Researcher: The binder covers an exposed strand, a neighboring helix and nearby loops on an aldo/keto reductase from Campylobacter coli.

The target is MDLLLIHEPYENSLQIYDAMQEAFENKLIKSLGVSNFNENLLFDFIQKVTIKPVINQCETHLLYQQKSLHKALQKHDIFLQSWSPFIANKNKIFNHPLLLCMAKKYSKTPAQIILNFLYKLGILLIPKSSNLQIFDFELEDEDTQKLIYLDQNKSFFGWYD

The starting 68-residue minibinder is MLDKLFGPKKQYTLTPKDLDVPDNVIEVKSNVDDEKAEKILEIVADKAIKKVRGEPAPVTVKLSLYKN

Predicted structure:
């Protein structure tokens, strides 16, 4: 088992994680992570555990780029991993004029542009997306800045900040 | 190389459900169809319930694939 995550910050998260740490110490699990922890909850959590989580998996996409959380995670050597990078297409993000323009410029799809952008920021992707051709091109710095400015800093699914 | 970009290949997300009822359920979602992981998850679930309650209690593990 490569990675076991706690889905969100529960009241009993420390007791649950302690069982996961025992399984890690017994070599049943290769790595431990958390999901949907905000900065304050993450900081309190990592002070109380023996084995620091390698990943915090959170809602991360063009309209909610998690800039503050990502910076905090980097200080603690914890990766941000994106869930819902396409917002489940609820916002029709693939029709965004800027993405359509870049898709033409780079001969890619809007999905490939989004995933390349998240990767360029140092945000991990979920392996299910690994079969896309997203690493055979590089966004120019100007285009990267245009995508950075799309951040609304607002959860689309009502998860923790 | 791919592991550096996507994180670990086999990922499991543990969602404890109704831990204060007689029949505890822990839901686990995975990005892979790996039935062999159930034994490891049962071990973790039993230990987690004992730590949460302070004593052993029955637990059911429900493993499923991510739909999205």
């Amino acid at each position: 088992m490569d990675l076991l995550l706690i889905h969100e910050p529960y009241e009993n998260s420390l007791q649950i994680y302690d069982a996961m740490q025992e399984a890690f110490e017994n070599k049943l699990i290769k790595s431990l992570g958390v999901s949907n922890f905000n900065e304050n909850l993450l900081f309190d959590f990592i002070q109380k555990v023996t084995i620091k989580p390698v990943i915090n998996q959170c809602e991360t996409h063009l309209l909610y780029q998690q800039k503050s959380l990502h910076k905090a995670l980097q200080k603690h050597d914890i990766f941000l991993q994106s869930w819902s990078p396409f917002i489940a297409n609820k916002n029709k993000i693939f029709n965004h004029p800027l993405l359509l323009c870049m898709a033409k410029k780079y001969s890619k799809t809007p999905a490939q542009i989004i995933l390349n952008f998240l990767y360029k920021l140092g945000i991990l992707l979920i392996p299910k997306s690994s079969n896309l051709q997203i690493f055979d091109f590089e966004l120019e710095d100007e285009d990267t800045q245009k995508l950075i400015y799309l951040d609304q800093n607002k959860s689309f699914f009502g998860w923790y900040d | 190389m791919l592991d550096k970009l996507f994180g670990p290949k086999k990922q499991y997300t543990l969602t404890p459900k109704d831990l204060d009822v007689p029949d505890n359920v822990i839901e686990v979602k995975s990005n892979v169809d790996d039935e062999k992981a159930e034994k490891i998850l049962e071990i973790v679930a039993d230990k987690a319930i004992k730590k949460v309650r302070g004593e052993p209690a029955p637990v059911t593990v429900k493993l499923s694939l991510y739909k999205n």

How do they meet?

Modeller: The binder's first strand pairs with the target's around Leu3 and Leu5, its helix lies against the target helix bearing Asp18 and Glu22, and its opening loop reaches target Phe135. All structures and binding effects here are computed, not measured.

Researcher: What does F6K+I40A+N68W do? Binder Phe6 rests on target Leu125, Pro127 and Phe135, Ile40 touches target Met1, and Asn68 grazes target Lys128.

Modeller: Predicted affinity decreases sharply, leaving no reliable pose. Putting a charge on a hydrophobic patch may be responsible, though the replacements aren't separated.

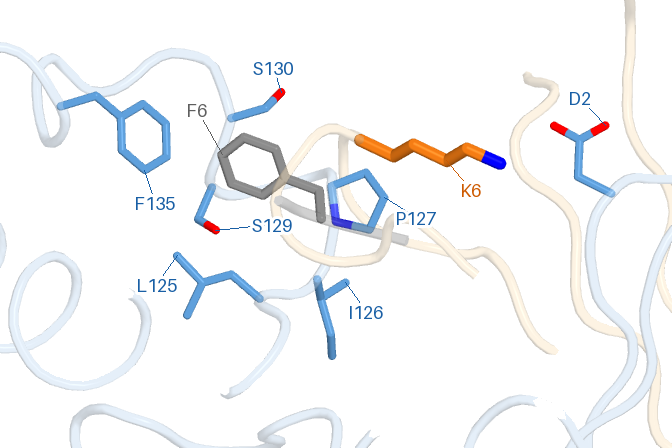
F6K overlaid on the earlier pose, with the old side chain gray, the new orange, and target residues including Leu125, Pro127 and Phe135 blue. In every panel, a dashed line is a polar contact in that particular model; the text follows the consensus of the predictions, so the two can differ.

Researcher: And T13V, where the binder's strand touches target Leu5 and His7?

Modeller: It is predicted to be harmless, without displacing the start as the running best. Valine keeps both contacts, suggesting threonine's hydroxyl is dispensable.

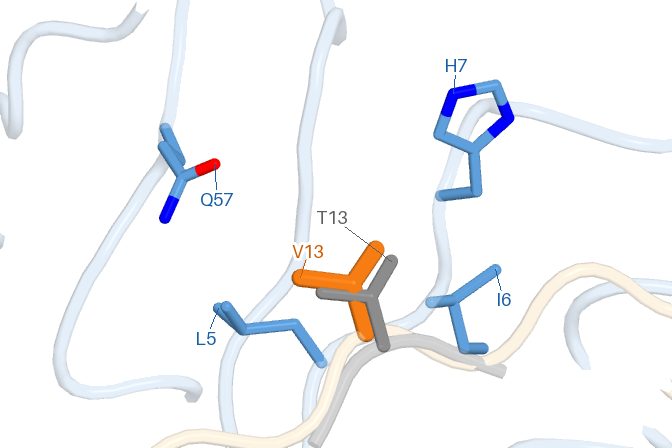
T13V beside target Leu5 and His7.

Researcher: What about the loop replacements K9D+P16I+K67R? Binder Pro16 sits against target Tyr10 and Ile16, Lys9 brushes target Asp2 and Pro127, and Lys67 has no lasting partner.

Modeller: This variant is less likely to bind, by the model. Position 16 loses its contacts, as does binder Val44 with target Met20, while Asp9 only skims target Lys128. Losing proline's rigid ring may loosen the loop.

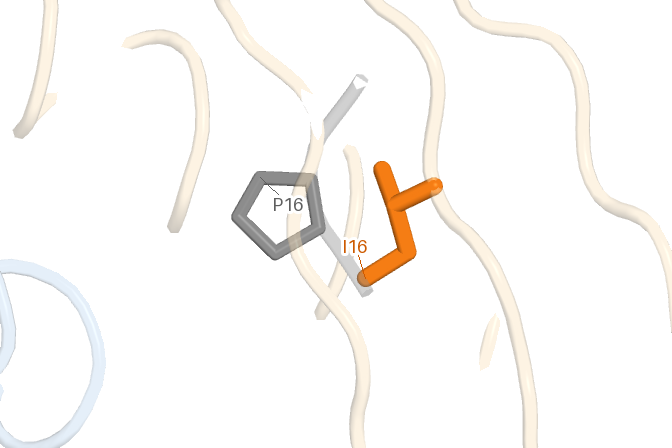
P16I, with the old binder overlaid on the new pose.

Researcher: How does L14W+A37L+I43W fare? Binder Leu14, in the strand, touches target Leu4; in the helix, Ala37 grazes target Met1 and Ile43 meets target Leu28.

Modeller: It is computed to be highly unfavorable, with no dependable placement. Three larger side chains may overcrowd the interface.

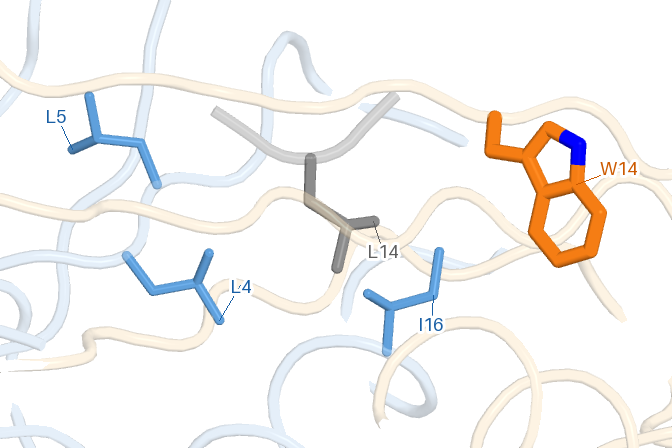
L14W overlaid on the earlier pose, near target Leu4, Leu5 and Ile16.

Researcher: And D3S, at a loop position without a steady target contact?

Modeller: Predicted affinity is essentially unchanged. Serine finds no partner either, and isn't kept.

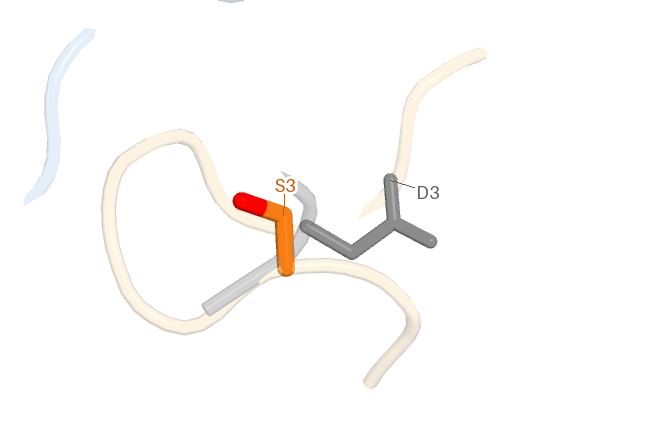
D3S, with no target residue close enough to show.

Researcher: What happens with K51E? This helix lysine forms salt bridges with target Asp18 and Glu22.

Modeller: It is predicted to be severely damaging, and no convincing pose remains. Glutamate would face two acidic side chains, probably turning attraction into repulsion.

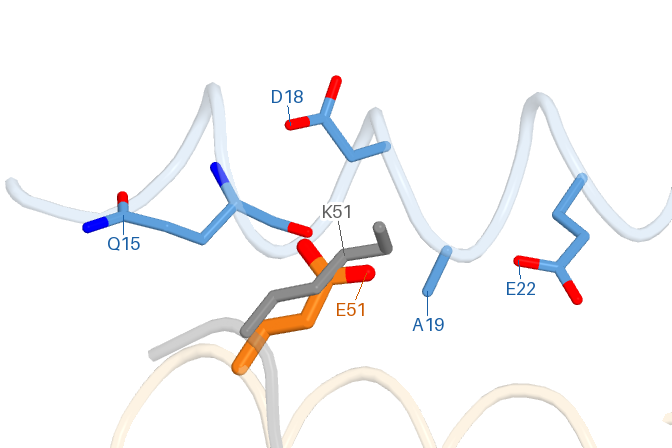
K51E with target Gln15, Asp18, Ala19 and Glu22.

Researcher: And L14N+I40Y+K47H? The old residues contact target Leu4, Met1 and Glu22 respectively, the last through a salt bridge.

Modeller: The model finds binding far less likely and cannot place the binder reliably. A polar residue against Leu4, extra bulk against Met1 and a weakened charge pair could each contribute.

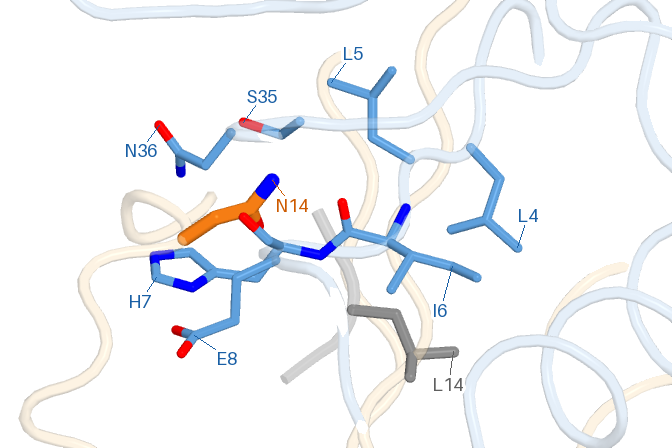
L14N overlaid on the earlier pose, near target Leu4, Leu5 and His7.

Researcher: What of L19H+I40V+A48D? Binder Leu19 skims target Asn12, Ile40 meets target Met1, and Ala48 lightly touches target Ile16 and Ala19.

Modeller: Predicted affinity decreases greatly, without a trustworthy pose. Aspartate beside nonpolar side chains is one suspect, since burying a charge is costly.

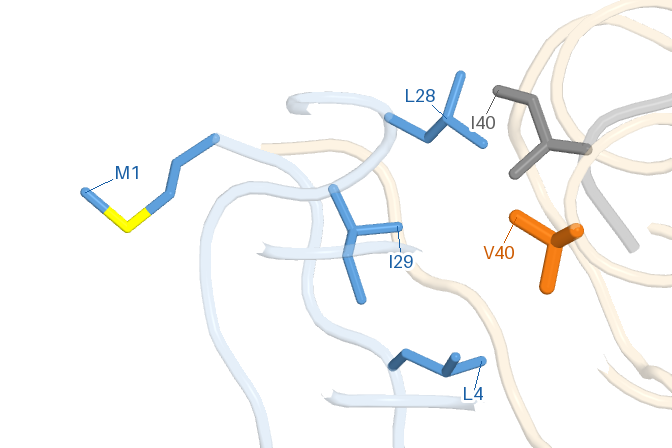
I40V among target Met1, Leu4, Leu28 and Ile29.

Researcher: How about Y12H+T13V+K47L? Binder Tyr12 lies on target Met1, Thr13 on target Leu5 and His7, and Lys47 pairs with target Glu22.

Modeller: The combination is predicted to be very harmful, and its placement is uncertain. T13V alone appears neutral, so suspicion falls on losing the tyrosine's packing or the lysine's charge.

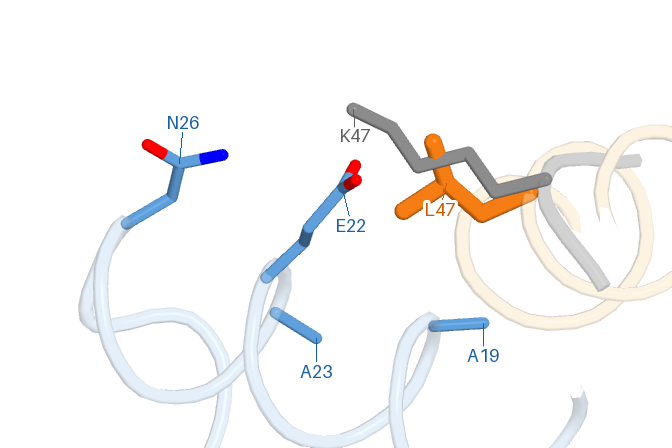
K47L near target Ala19, Glu22, Ala23 and Asn26.

Researcher: And K10R+K51Y+V52L? Binder Lys10 makes backbone bonds to target Asp2 and Leu3, Lys51 bridges target Asp18 and Glu22, and Val52 touches target Asn12.

Modeller: This is computed to be unfavorable. Arg10 gains a salt bridge to target Asp2 but approaches like-charged target Lys30, and Leu52 adds packing against target Gln15 and Ile16. Tyr51 hydrogen-bonds to Glu22, but losing the lysine's salt bridges may outweigh these gains.

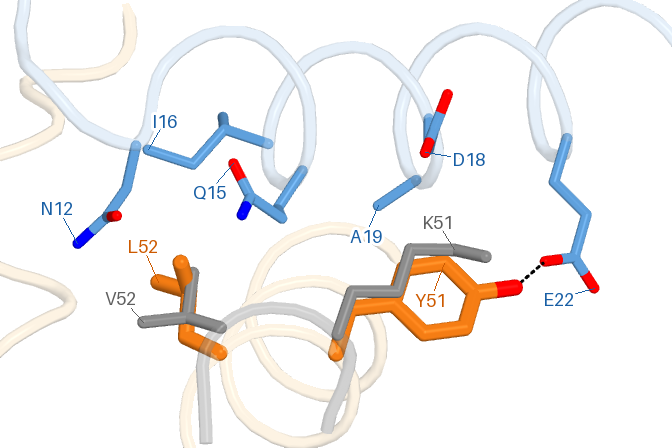
K51Y+V52L with target Asn12, Gln15, Ile16, Asp18 and Glu22.

Researcher: What about K9R+K10E+Y12E? Binder Lys9 grazes target Asp2, while Lys10 and Tyr12 pair with the target's strand.

Modeller: Binding becomes much less likely, by the model, with no settled pose. Glu10 may repel Asp2, and Glu12 gives up the ring that covers target Met1.

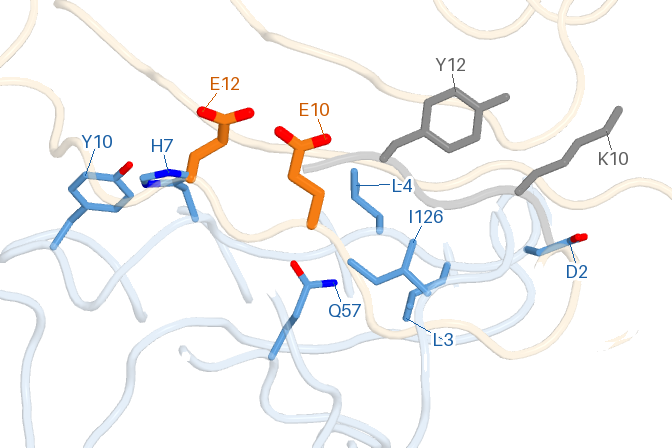
K10E+Y12E overlaid on the earlier pose, near target Asp2, Leu3 and Leu4.

Researcher: And L5F+T13V+A37D? Binder Leu5 nestles against target Tyr119 and Phe135, Thr13 lies along the target strand, and Ala37 brushes target Met1.

Modeller: It is predicted to be strongly damaging. No reliable pose shows why, but phenylalanine could be too large, or aspartate too polar beside methionine.

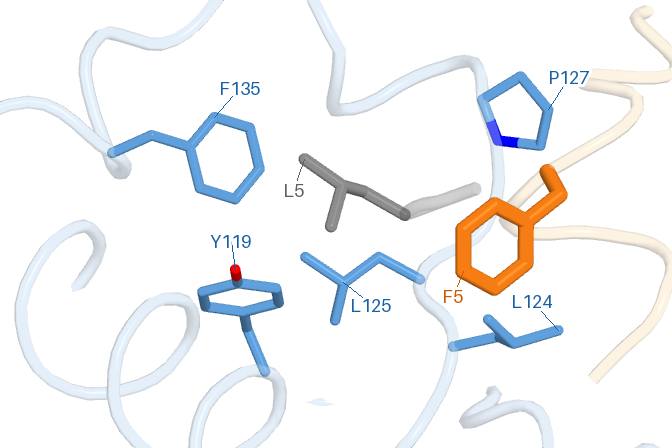
L5F overlaid on the earlier pose, near target Tyr119, Leu125 and Phe135.

Researcher: What does K10S+T13V+S64E do? Binder Lys10 contacts target Asp2 and Leu3, Thr13 touches target Leu5 and His7, and Ser64, on another strand, has no steady partner.

Modeller: Predicted affinity increases, making this the running best. Ser10 adds hydrogen bonding to Asp2, Val13 keeps only His7, and Glu64 stays unengaged. A small hydrogen-bond donor plausibly suits that aspartate, though serine's contribution isn't isolated.

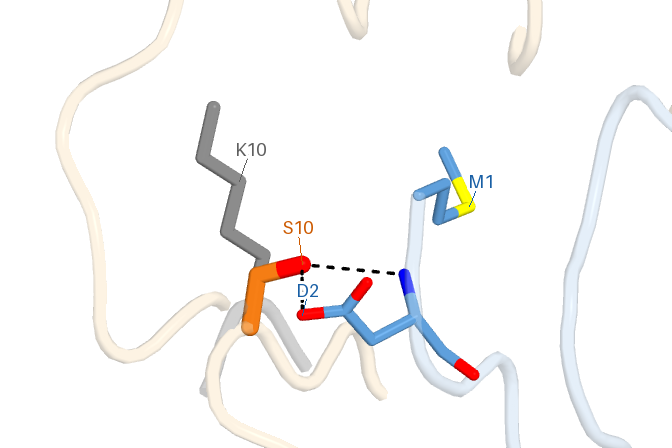
K10S beside target Met1 and Asp2.

Researcher: On that background, what about A48I? This helix alanine touches target Ile16.

Modeller: The replacement is predicted to be advantageous and is carried forward. Isoleucine reaches both Ile16 and Ala19 on the target, probably filling a hydrophobic gap that aspartate would suit poorly. Nearby packing shifts, with binder Leu14 taking over target Met20 from binder Val44.

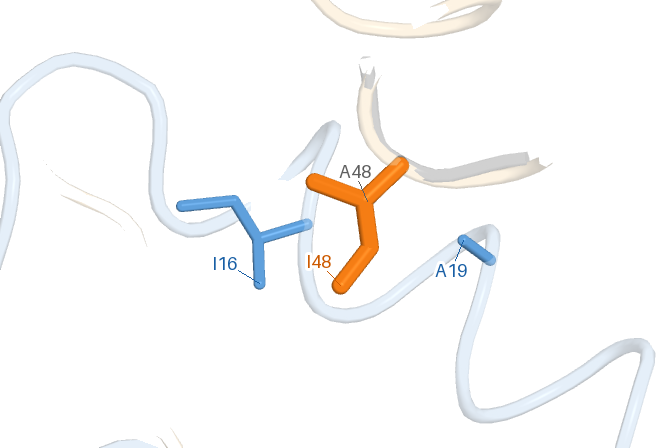
A48I with target Ile16 and Ala19.

Researcher: And P16G, at the loop proline against target Tyr10 and Ile16?

Modeller: Predicted affinity decreases, so proline stays. Glycine makes a backbone hydrogen bond to Tyr10 but loses the packing. With isoleucine also losing contact here, proline's shape and stiffness seem to matter.

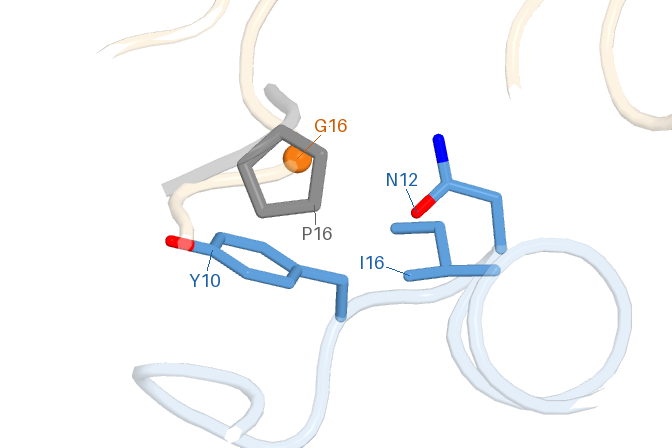
P16G near target Tyr10, Asn12 and Ile16.

Researcher: How about L5I, where the binder's leucine meets target Tyr119 and Phe135?

Modeller: It is predicted to be tolerated, with no gain, and isn't adopted. Isoleucine keeps both contacts and restores a backbone bond to target Leu125 present at the start. Similar size and hydrophobicity probably suffice.

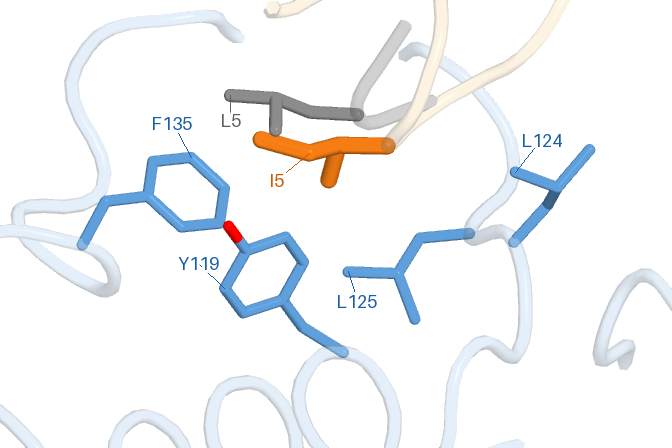
L5I with target Tyr119, Leu125 and Phe135.

Researcher: What about K47L alone? The lysine touches target Ala19 and forms a salt bridge with target Glu22.

Modeller: It is computed to be very unfavorable and is dropped. Leucine lies against target Ala19, Glu22 and Ala23, but the binder sits differently. The salt bridge likely helps position the helix, consistent with both earlier variants lacking this lysine.

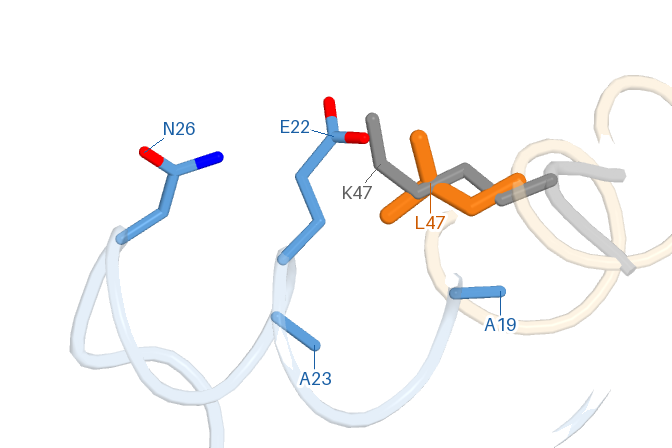
K47L beside target Ala19, Glu22 and Ala23.

Researcher: And K17Q, at a loop lysine resting on target Tyr10?

Modeller: It is predicted to be harmful. Glutamine holds no steady contact, perhaps because it lacks lysine's long, positively tipped chain to lay against the ring.

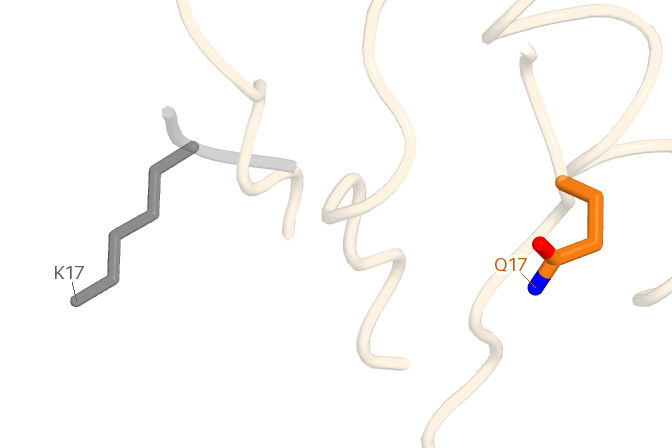
K17Q, with the old binder overlaid on the new pose.

Researcher: Which design is best overall?

Modeller: The one carrying K10S+T13V+A48I+S64E. By the model, it is far more likely to bind than the start, and its interface is confidently predicted.

Its sequence is MLDKLFGPKSQYVLTPKDLDVPDNVIEVKSNVDDEKAEKILEIVADKIIKKVRGEPAPVTVKLELYKN

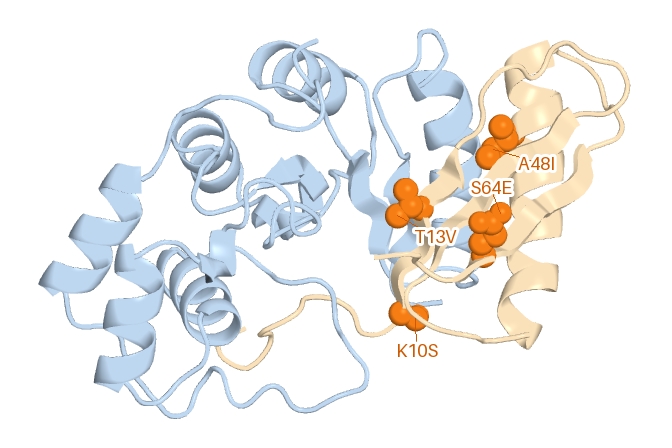
The whole final complex, with the target pale blue, the binder pale orange and side chains that differ from the start as orange spheres.

Researcher: So what does this target want from a binder?

Modeller: The predictions favor a binder strand paired with the target's, with Tyr12 and Leu14 covering target Met1 and Leu4, and possibly serine at position 10 for target Asp2. On the binder's helix, they favor lysines at 47 and 51 facing the target's acidic Asp18 and Glu22, and isoleucine at 48 against target Ile16 and Ala19. In the binder's loops, they favor Pro16 and Lys17 beside target Tyr10, leucine or isoleucine at 5, and probably Phe6 on the patch around target Phe135.

The clearest things to avoid are removing or reversing those helix charges and giving up the packing on target Tyr10. Charged or bulky replacements at hydrophobic contacts also look unfavorable in the predictions, though that evidence comes only from variants with several replacements.